Target, the diversity-generating retroelement protein Avd from Chloroflexota: MSESPIFVKTYDLIQWLLPRTLKFSREYRFALAVPIQNHAFALQRCLIEAARANEKRETAYHLRQADVELTLLRYKIRLSRDLRVLNFQGYEHAGRLIDEVGRLLGGWMKQRGVDDAKAS

Starting binder, a 120-residue nanobody (VHH): QVQLVESGGGLVQAGGSLRLSCAASGSVSKFYLIGWYRQAPGKQREVVATSFSTGATEYADSVKGRFTISRDNDKNTVDLQMNNLKPEDTADYYCRALEEVSIFSEISYWGQGTQVTVSS

Predicted structure:
Amino acid sequence: MSESPIFVKTYDLIQWLLPRTLKFSREYRFALAVPIQNHAFALQRCLIEAARANEKRETAYHLRQADVELTLLRYKIRLSRDLRVLNFQGYEHAGRLIDEVGRLLGGWMKQRGVDDAKAS
Amino acid sequence: QVQLVESGGGLVQAGGSLRLSCAASGSVSKFYLIGWYRQAPGKQREVVATSFSTGATEYADSVKGRFTISRDNDKNTVDLQMNNLKPEDTADYYCRALEEVSIFSEISYWGQGTQVTVSS
């Protein structure tokens, strides 16, 4: 199976986020750095599970979970900016990576007919 | 409607100084940030310095210690003092103001730019 673009872009997102969140100040390691990392890995897991699913309903479930994880990641990245743990340039870069994954996820959900107010 | 007008660009020898000014036509109090960006020929636009509504500032690594961003509330301007200029600072310089409409919705306003050329 050749790598679809969403898996490549999700890997790129993780590859950028890990070293950047390791630079977060110690006070925010468990409140922001670790949860951000966990959301990114959980997103990747959900996408893999959606691709491996044998039934349309199971695929839809995992795509919805991926969307939840991406949304939570976006909120924590915004919070990292607001608390000045992540500078504005880093916030904008993370946003571009997240948006690219979001566009691909939205396209996949639409292709599968997953009814989600956020996807429409 | 917000309009931003840059001024102060020109030709200067290496080691010299310039002061750029960004005049805003609307109230600056509604902007989350006002900042300076630059674009050299054949390169992507990059952030140079940012002034946040909180009073915080951020600088690109390449200009730290040489450039200073400041607000003049009386003139309704945001200025960029550029010292110890290098040929690498040659670019079109743009002012940007960012208005947050909602937590994930933003409007950017851009000026038309002012050219800075640093000769050796």

The site was a largely helical surface of Avd, with a basic run of arginines (R74, R78, R81, R84), the aromatic residues Y75, F88 and Y91, and the acidic E92. Residues are numbered sequentially along each chain, not by an antibody scheme. All structures and binding outcomes were predicted by computation, and none was measured. Each round edited the parent sequence, meaning the best design up to that point.

## Round 1: E58A + R96Y

Binder E58, in CDR2, lay against target N87 and hydrogen-bonded to the backbone of F88. Binder R96, in CDR3, formed a salt bridge with target E92. The variant was predicted to show far weaker binding than the parent sequence. It could not be placed reliably on the target, possibly because two polar anchors had gone at once.

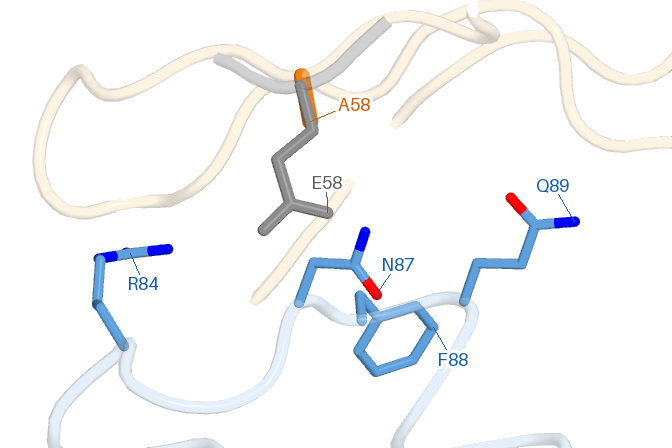
E58A overlaid on the parent pose near target R84, N87, F88 and Q89, with the old side chain gray, the new one orange and target residues blue. Here and below, any dashes link polar atoms that lie close in one sampled model; some don't hold up in repeat predictions, and the text doesn't count them.

## Round 2: Y32L + F52Y

Binder Y32 (CDR1) and F52 (CDR2) both rested on target F88, and Y32 also touched and hydrogen-bonded to target R81. The variant was modelled as a far worse binder than the parent sequence. No dependable complex emerged. Leucine may have been a poor substitute for a flat ring at position 32, although neither edit was tested alone.

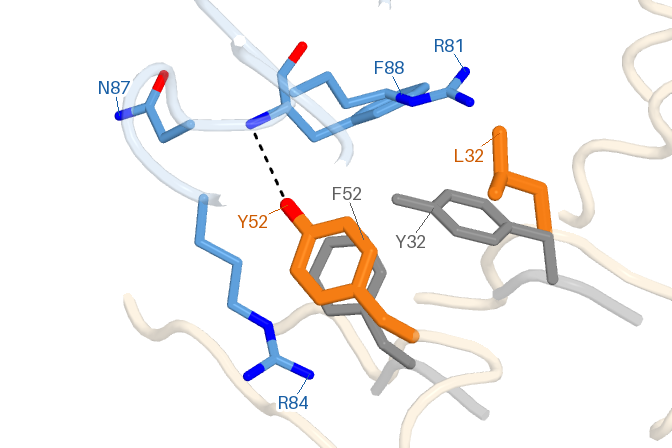
Y32L + F52Y with target R81, R84, N87 and F88.

## Round 3: F52L + L98F

Binder F52 packed against target F88, which L98 in CDR3 only grazed. With these edits introduced, the predicted verdict was severe impairment. The binding mode was uncertain. One possibility was that leucine at position 52 gave up aromatic packing without supplying another interaction in return.

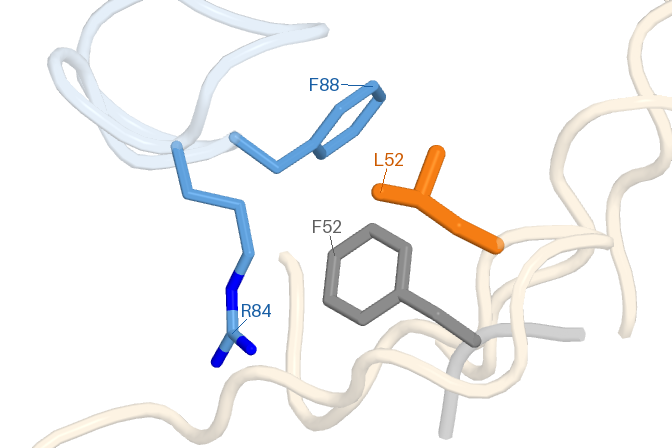
F52L with target R84 and F88.

## Round 4: F52Y + E58N

Both edits fell in CDR2, where F52 touched target F88 and E58 engaged target N87 and the F88 backbone. The variant lost a great deal of predicted affinity. Its position on Avd was unresolved. Asparagine is neutral and shorter than glutamate, so it may have missed the backbone hydrogen bond, but the added hydroxyl at position 52 could also have contributed.

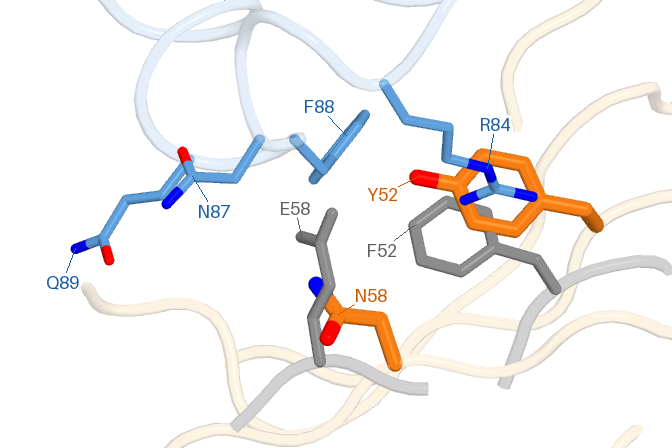
F52Y + E58N with target R84, N87, F88 and Q89.

## Round 5: L98I + I103F + F104L

In CDR3, L98 brushed target F88, while I103 contacted target Y75 and R78 and made a backbone hydrogen bond to the latter. Binder F104 covered target R74, Y75 and R78. Weaker binding than that of the parent sequence was predicted. Without a trustworthy pose, the decline could not be traced to any of these changes in hydrophobic shape.

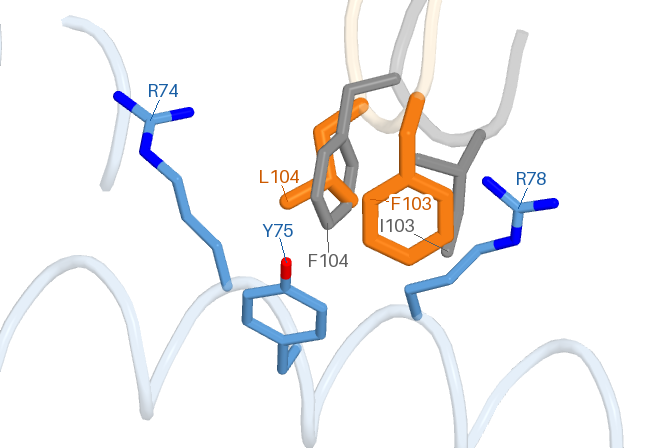
I103F + F104L with target R74, Y75 and R78.

## Round 6: E58L + E106Y

Binder E58 held the backbone of target F88, and E106 in CDR3 paired with target R81. The variant was computed to be a much poorer binder than the parent sequence. It had no well-defined pose. A leucine side chain cannot hydrogen-bond, so loss of the contact at position 58 was again a plausible cause.

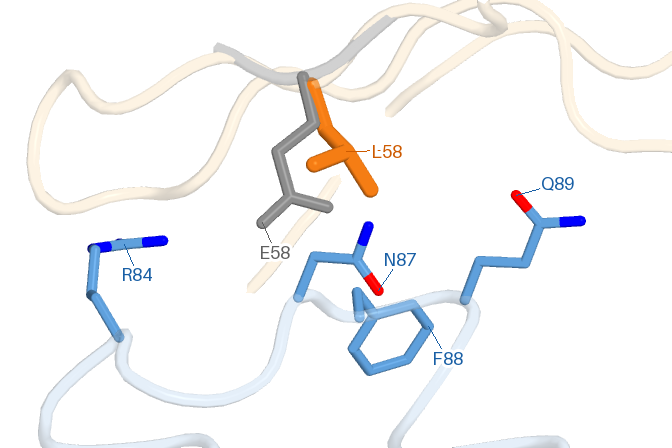
E58L overlaid on the parent pose near target R84, N87, F88 and Q89.

## Round 7: A56Y + E106L

Binder A56, in CDR2, scarcely reached target R84, and binder E106 formed a salt bridge with target R81. Introducing the pair improved predicted binding, and the variant became the parent sequence.

Y56 now lay against target R84, and binder L106 and L98 both packed on target F88. Binder E100 lost its salt bridge to target R81, which now paired with binder E58. The added packing probably outweighed the lost charge pairs.

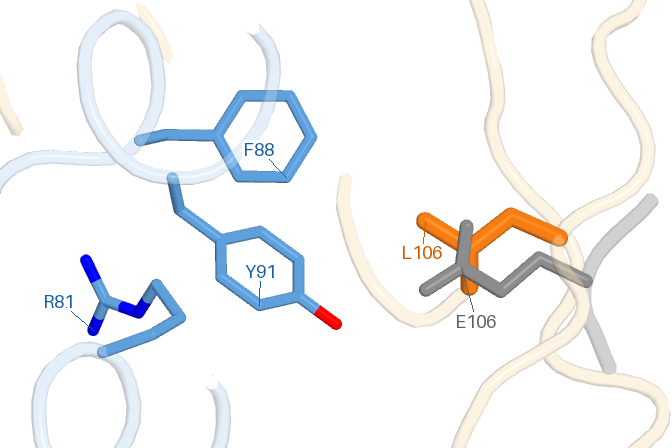
E106L with target R81, F88 and Y91.

## Round 8: Y32R + E58P + F104I

Binder Y32 and E58 each engaged target R81 and F88, with E58 also touching N87. Binder F104 lay on target R74 and Y75. Predicted affinity fell sharply. No reliable contacts could be assigned, but arginine at position 32 may have been repelled by target R81, and proline could not have reproduced the polar bonds of E58.

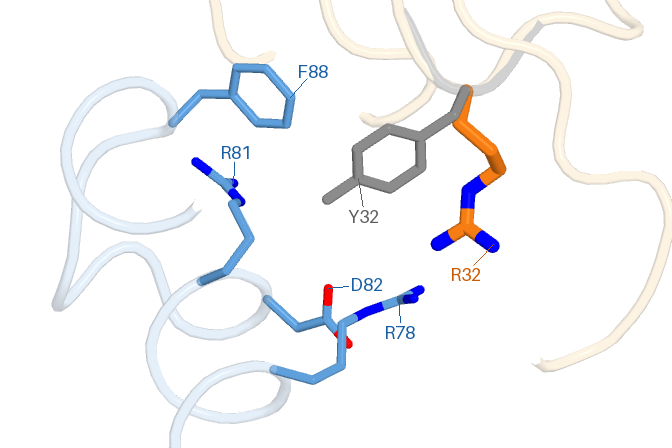
Y32R overlaid on the parent pose near target R78, R81, D82 and F88.

## Round 9: Y32W + Y56R

Binder Y32 hydrogen-bonded to target R81 and touched F88, while binder Y56 leaned on target R84. The variant was expected to bind far more weakly than the parent sequence. The complex could not be modelled with confidence. Tryptophan may have been too bulky, or the new arginine may have been unfavorable so near target R84.

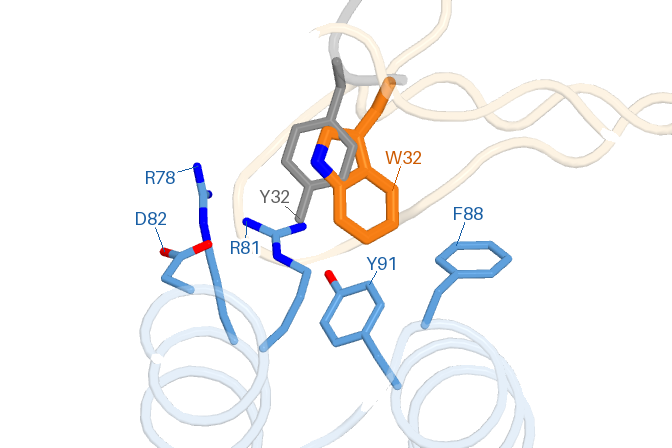
Y32W with target R78, R81, D82, F88 and Y91.

## Round 10: T54D + S105R

Neither T54 in CDR2 nor S105 in CDR3 had a consistent contact with Avd. The variant was a better predicted binder than the parent sequence, and both edits were carried forward.

D54 formed a salt bridge with target R84, and binder F104 regained packing on target R78. R105 found no steady partner, so the new charge pair was the likelier explanation, though it was not isolated.

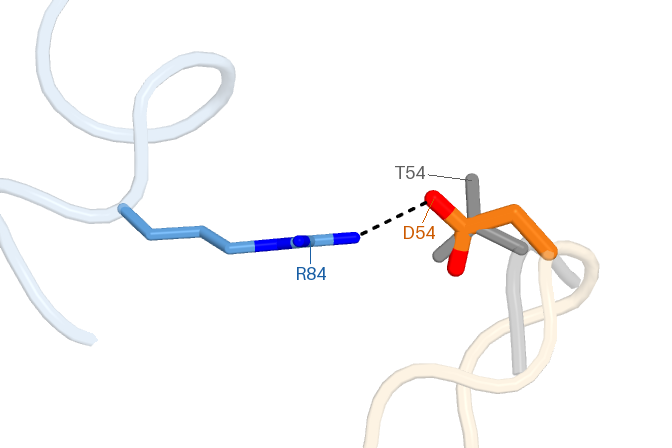
T54D with target R84.

## Round 11: L33V + F52D + L98V

Binder L33 (CDR1), F52 (CDR2) and L98 (CDR3) all packed around target F88. With the three edits in place, the computed verdict was improvement, and all were retained.

Both valines still touched target F88, while D52 formed salt bridges with target R81 and R84. Binder I103 lost contact with target Y75. Unlike the leucine and tyrosine tried earlier at position 52, aspartate complemented the nearby arginines, which may have more than repaid the loss of the ring.

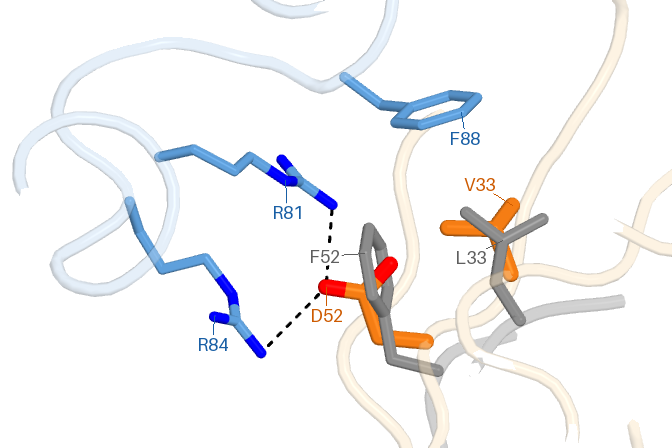
L33V + F52D with target R81, R84 and F88.

## Round 12: Y32F + R96K + F104L

At this stage binder Y32 touched target F88, binder R96 paired with target E92, and binder F104 rested on target R74 and Y75. The variant gained predicted affinity and became the parent sequence.

F32 contacted target F88 and Y91. L104 settled among target R74, I77, Y91 and G95, with a backbone hydrogen bond to R74. K96 kept the E92 salt bridge, although it sat near the target's own R96. Binder Y56, E100 and I103 gained contacts with target R81, Y91 and R74, respectively, while I103 lost its hydrogen bond to target R78 and binder L106 left target F88.

Closer engagement of target Y91 may have driven the gain. F104L had also been part of the unfavorable round 5, so the accompanying edits or the changed parent sequence evidently mattered.

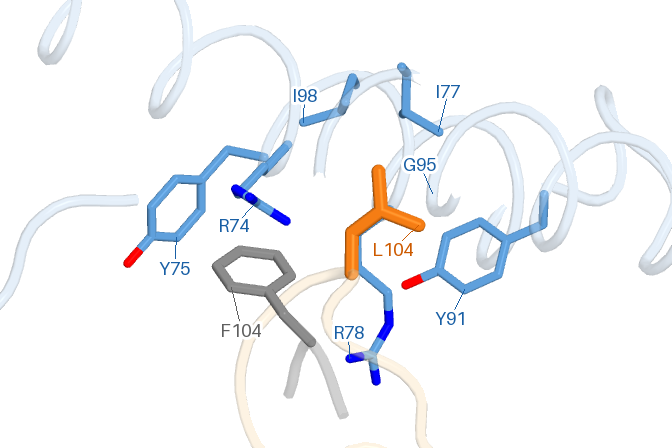
F104L with target R74, Y75, I77, R78, Y91, G95 and I98.

## Round 13: Y56F + K96R + E100I

Binder Y56 lay against target R81 and R84, and binder K96 paired with target E92. In CDR3, E100 formed a salt bridge with target R78 and a hydrogen bond with Y91. The variant was predicted to bind much more weakly than the parent sequence.

F56 touched only R84, the restored arginine kept the E92 bridge, and I100 hardly reached R78 or Y91. Binder residues 103 to 105 rearranged, gaining some contacts but loosening their hold on target R74. Losing the polar bonds of E100 was a likely contributor.

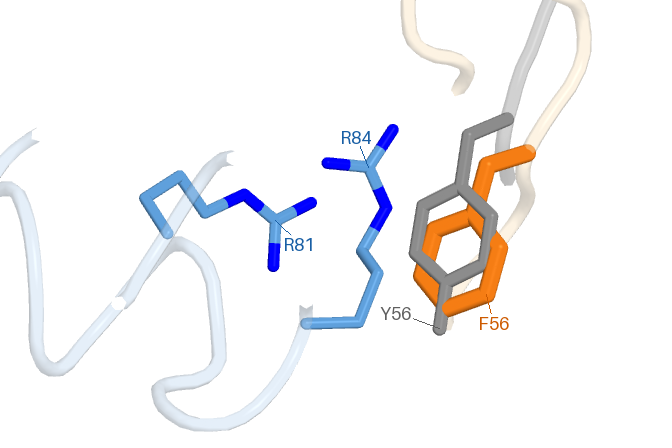
Y56F with target R81 and R84.

## Round 14: V33F + E100F + L104Y

Binder V33 touched target F88, binder E100 bonded to target R78 and Y91, and binder L104 sat among target R74, I77, Y91 and G95. The variant was modelled as a far worse binder than the parent sequence. No credible pose was found. The larger rings may have crowded the interface, and the charge at position 100 was again absent.

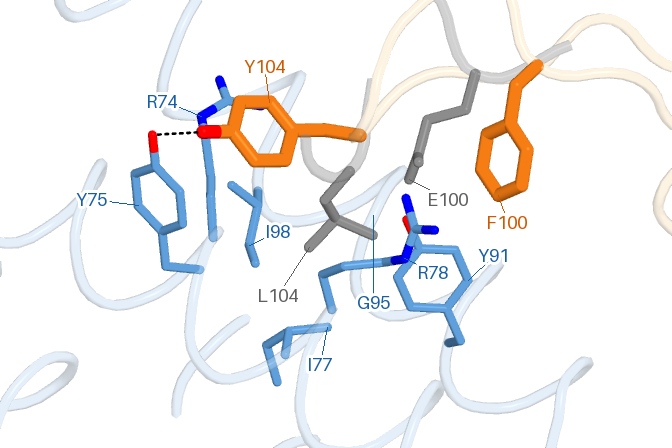
E100F + L104Y with target R74, Y75, I77, R78, Y91, G95 and I98.

## Round 15: F32Y + Y56G + L106E

Binder F32 contacted target F88 and Y91, binder Y56 covered target R81 and R84, and binder L106 touched target Y91 and E92. Introducing these edits greatly impaired predicted binding.

The pose shifted. Y32 and E106 both bonded to target R81, which lost its salt bridges to binder D52 and E58. G56 made no lasting contact, and binder V98 left target F88. New contacts from binder Y37 to target E92 and binder T50 to target F88 apparently did not compensate. The restored residues may have drawn R81 away from CDR2.

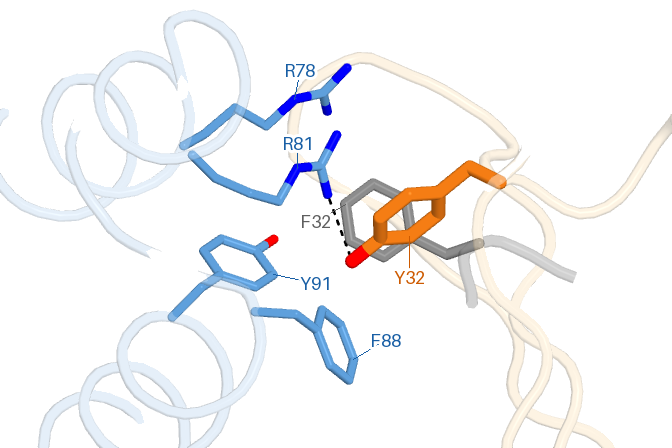
F32Y with target R78, R81, F88 and Y91.

## Round 16: V33I + L104F + R105H

Binder V33 touched target F88, and binder L104 engaged target R74, I77, Y91 and G95. Binder R105 by now lay against target R74, despite their like charges, and hydrogen-bonded to the backbone of target S120. The variant lost much of its predicted affinity.

I33 kept the F88 contact, but F104 reached only target R74 and Y75, and H105 had no stable partner. The contacts gained by binder Y56, E100 and I103 in round 12 also disappeared. This reversal suggested that leucine at position 104 had supported that wider arrangement.

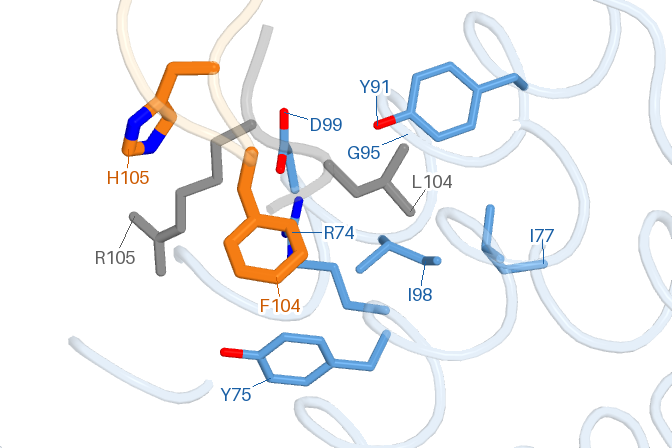
L104F + R105H with target R74, Y75, I77, Y91, G95, I98 and D99.

## Final design

The best design was the round 12 variant, predicted to bind far better than the starting nanobody. It carried Y32F + L33V + F52D + T54D + A56Y + R96K + L98V + F104L + S105R + E106L.

Final sequence: QVQLVESGGGLVQAGGSLRLSCAASGSVSKFFVIGWYRQAPGKQREVVATSDSDGYTEYADSVKGRFTISRDNDKNTVDLQMNNLKPEDTADYYCKAVEEVSILRLISYWGQGTQVTVSS

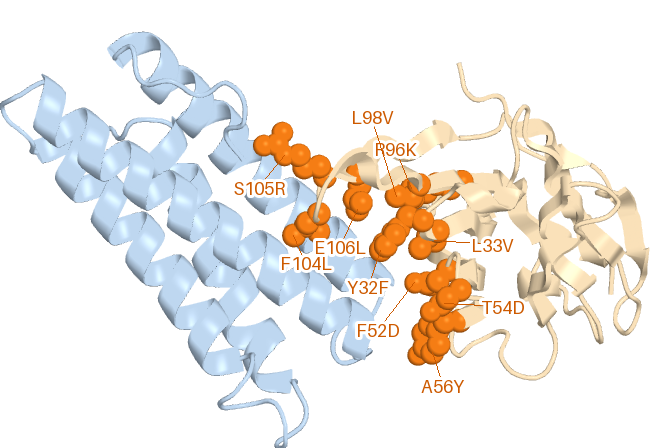
The final complex, with the target pale blue, the binder pale orange and side chains that differ from the start as orange spheres.

## What the predictions favored

Because edits always came in groups, the preferences at single positions were inferences. Facing the target's arginines, the predictions favored acidic binder residues: D52, D54 and E58 around target R81 and R84, and E100 opposite target R78. Binder Y56 added packing along R81 and R84, and a basic residue at binder position 96 matched target E92.

Around target F88 and Y91, they favored hydrophobic binder side chains of suitable size: phenylalanine at 32, valine at 33 and 98, and leucine at 106. Binder I103 covered target R74, Y75 and R78, and leucine at 104 reached target I77, Y91 and G95, which phenylalanine did not.

The predictions disfavored every variant that replaced binder E58 or E100. They also argued against arginine at binder positions 32 and 56, beside the target's positive charges, and against added bulk such as tryptophan at 32, phenylalanine at 33 or 98, or an aromatic ring in place of L104.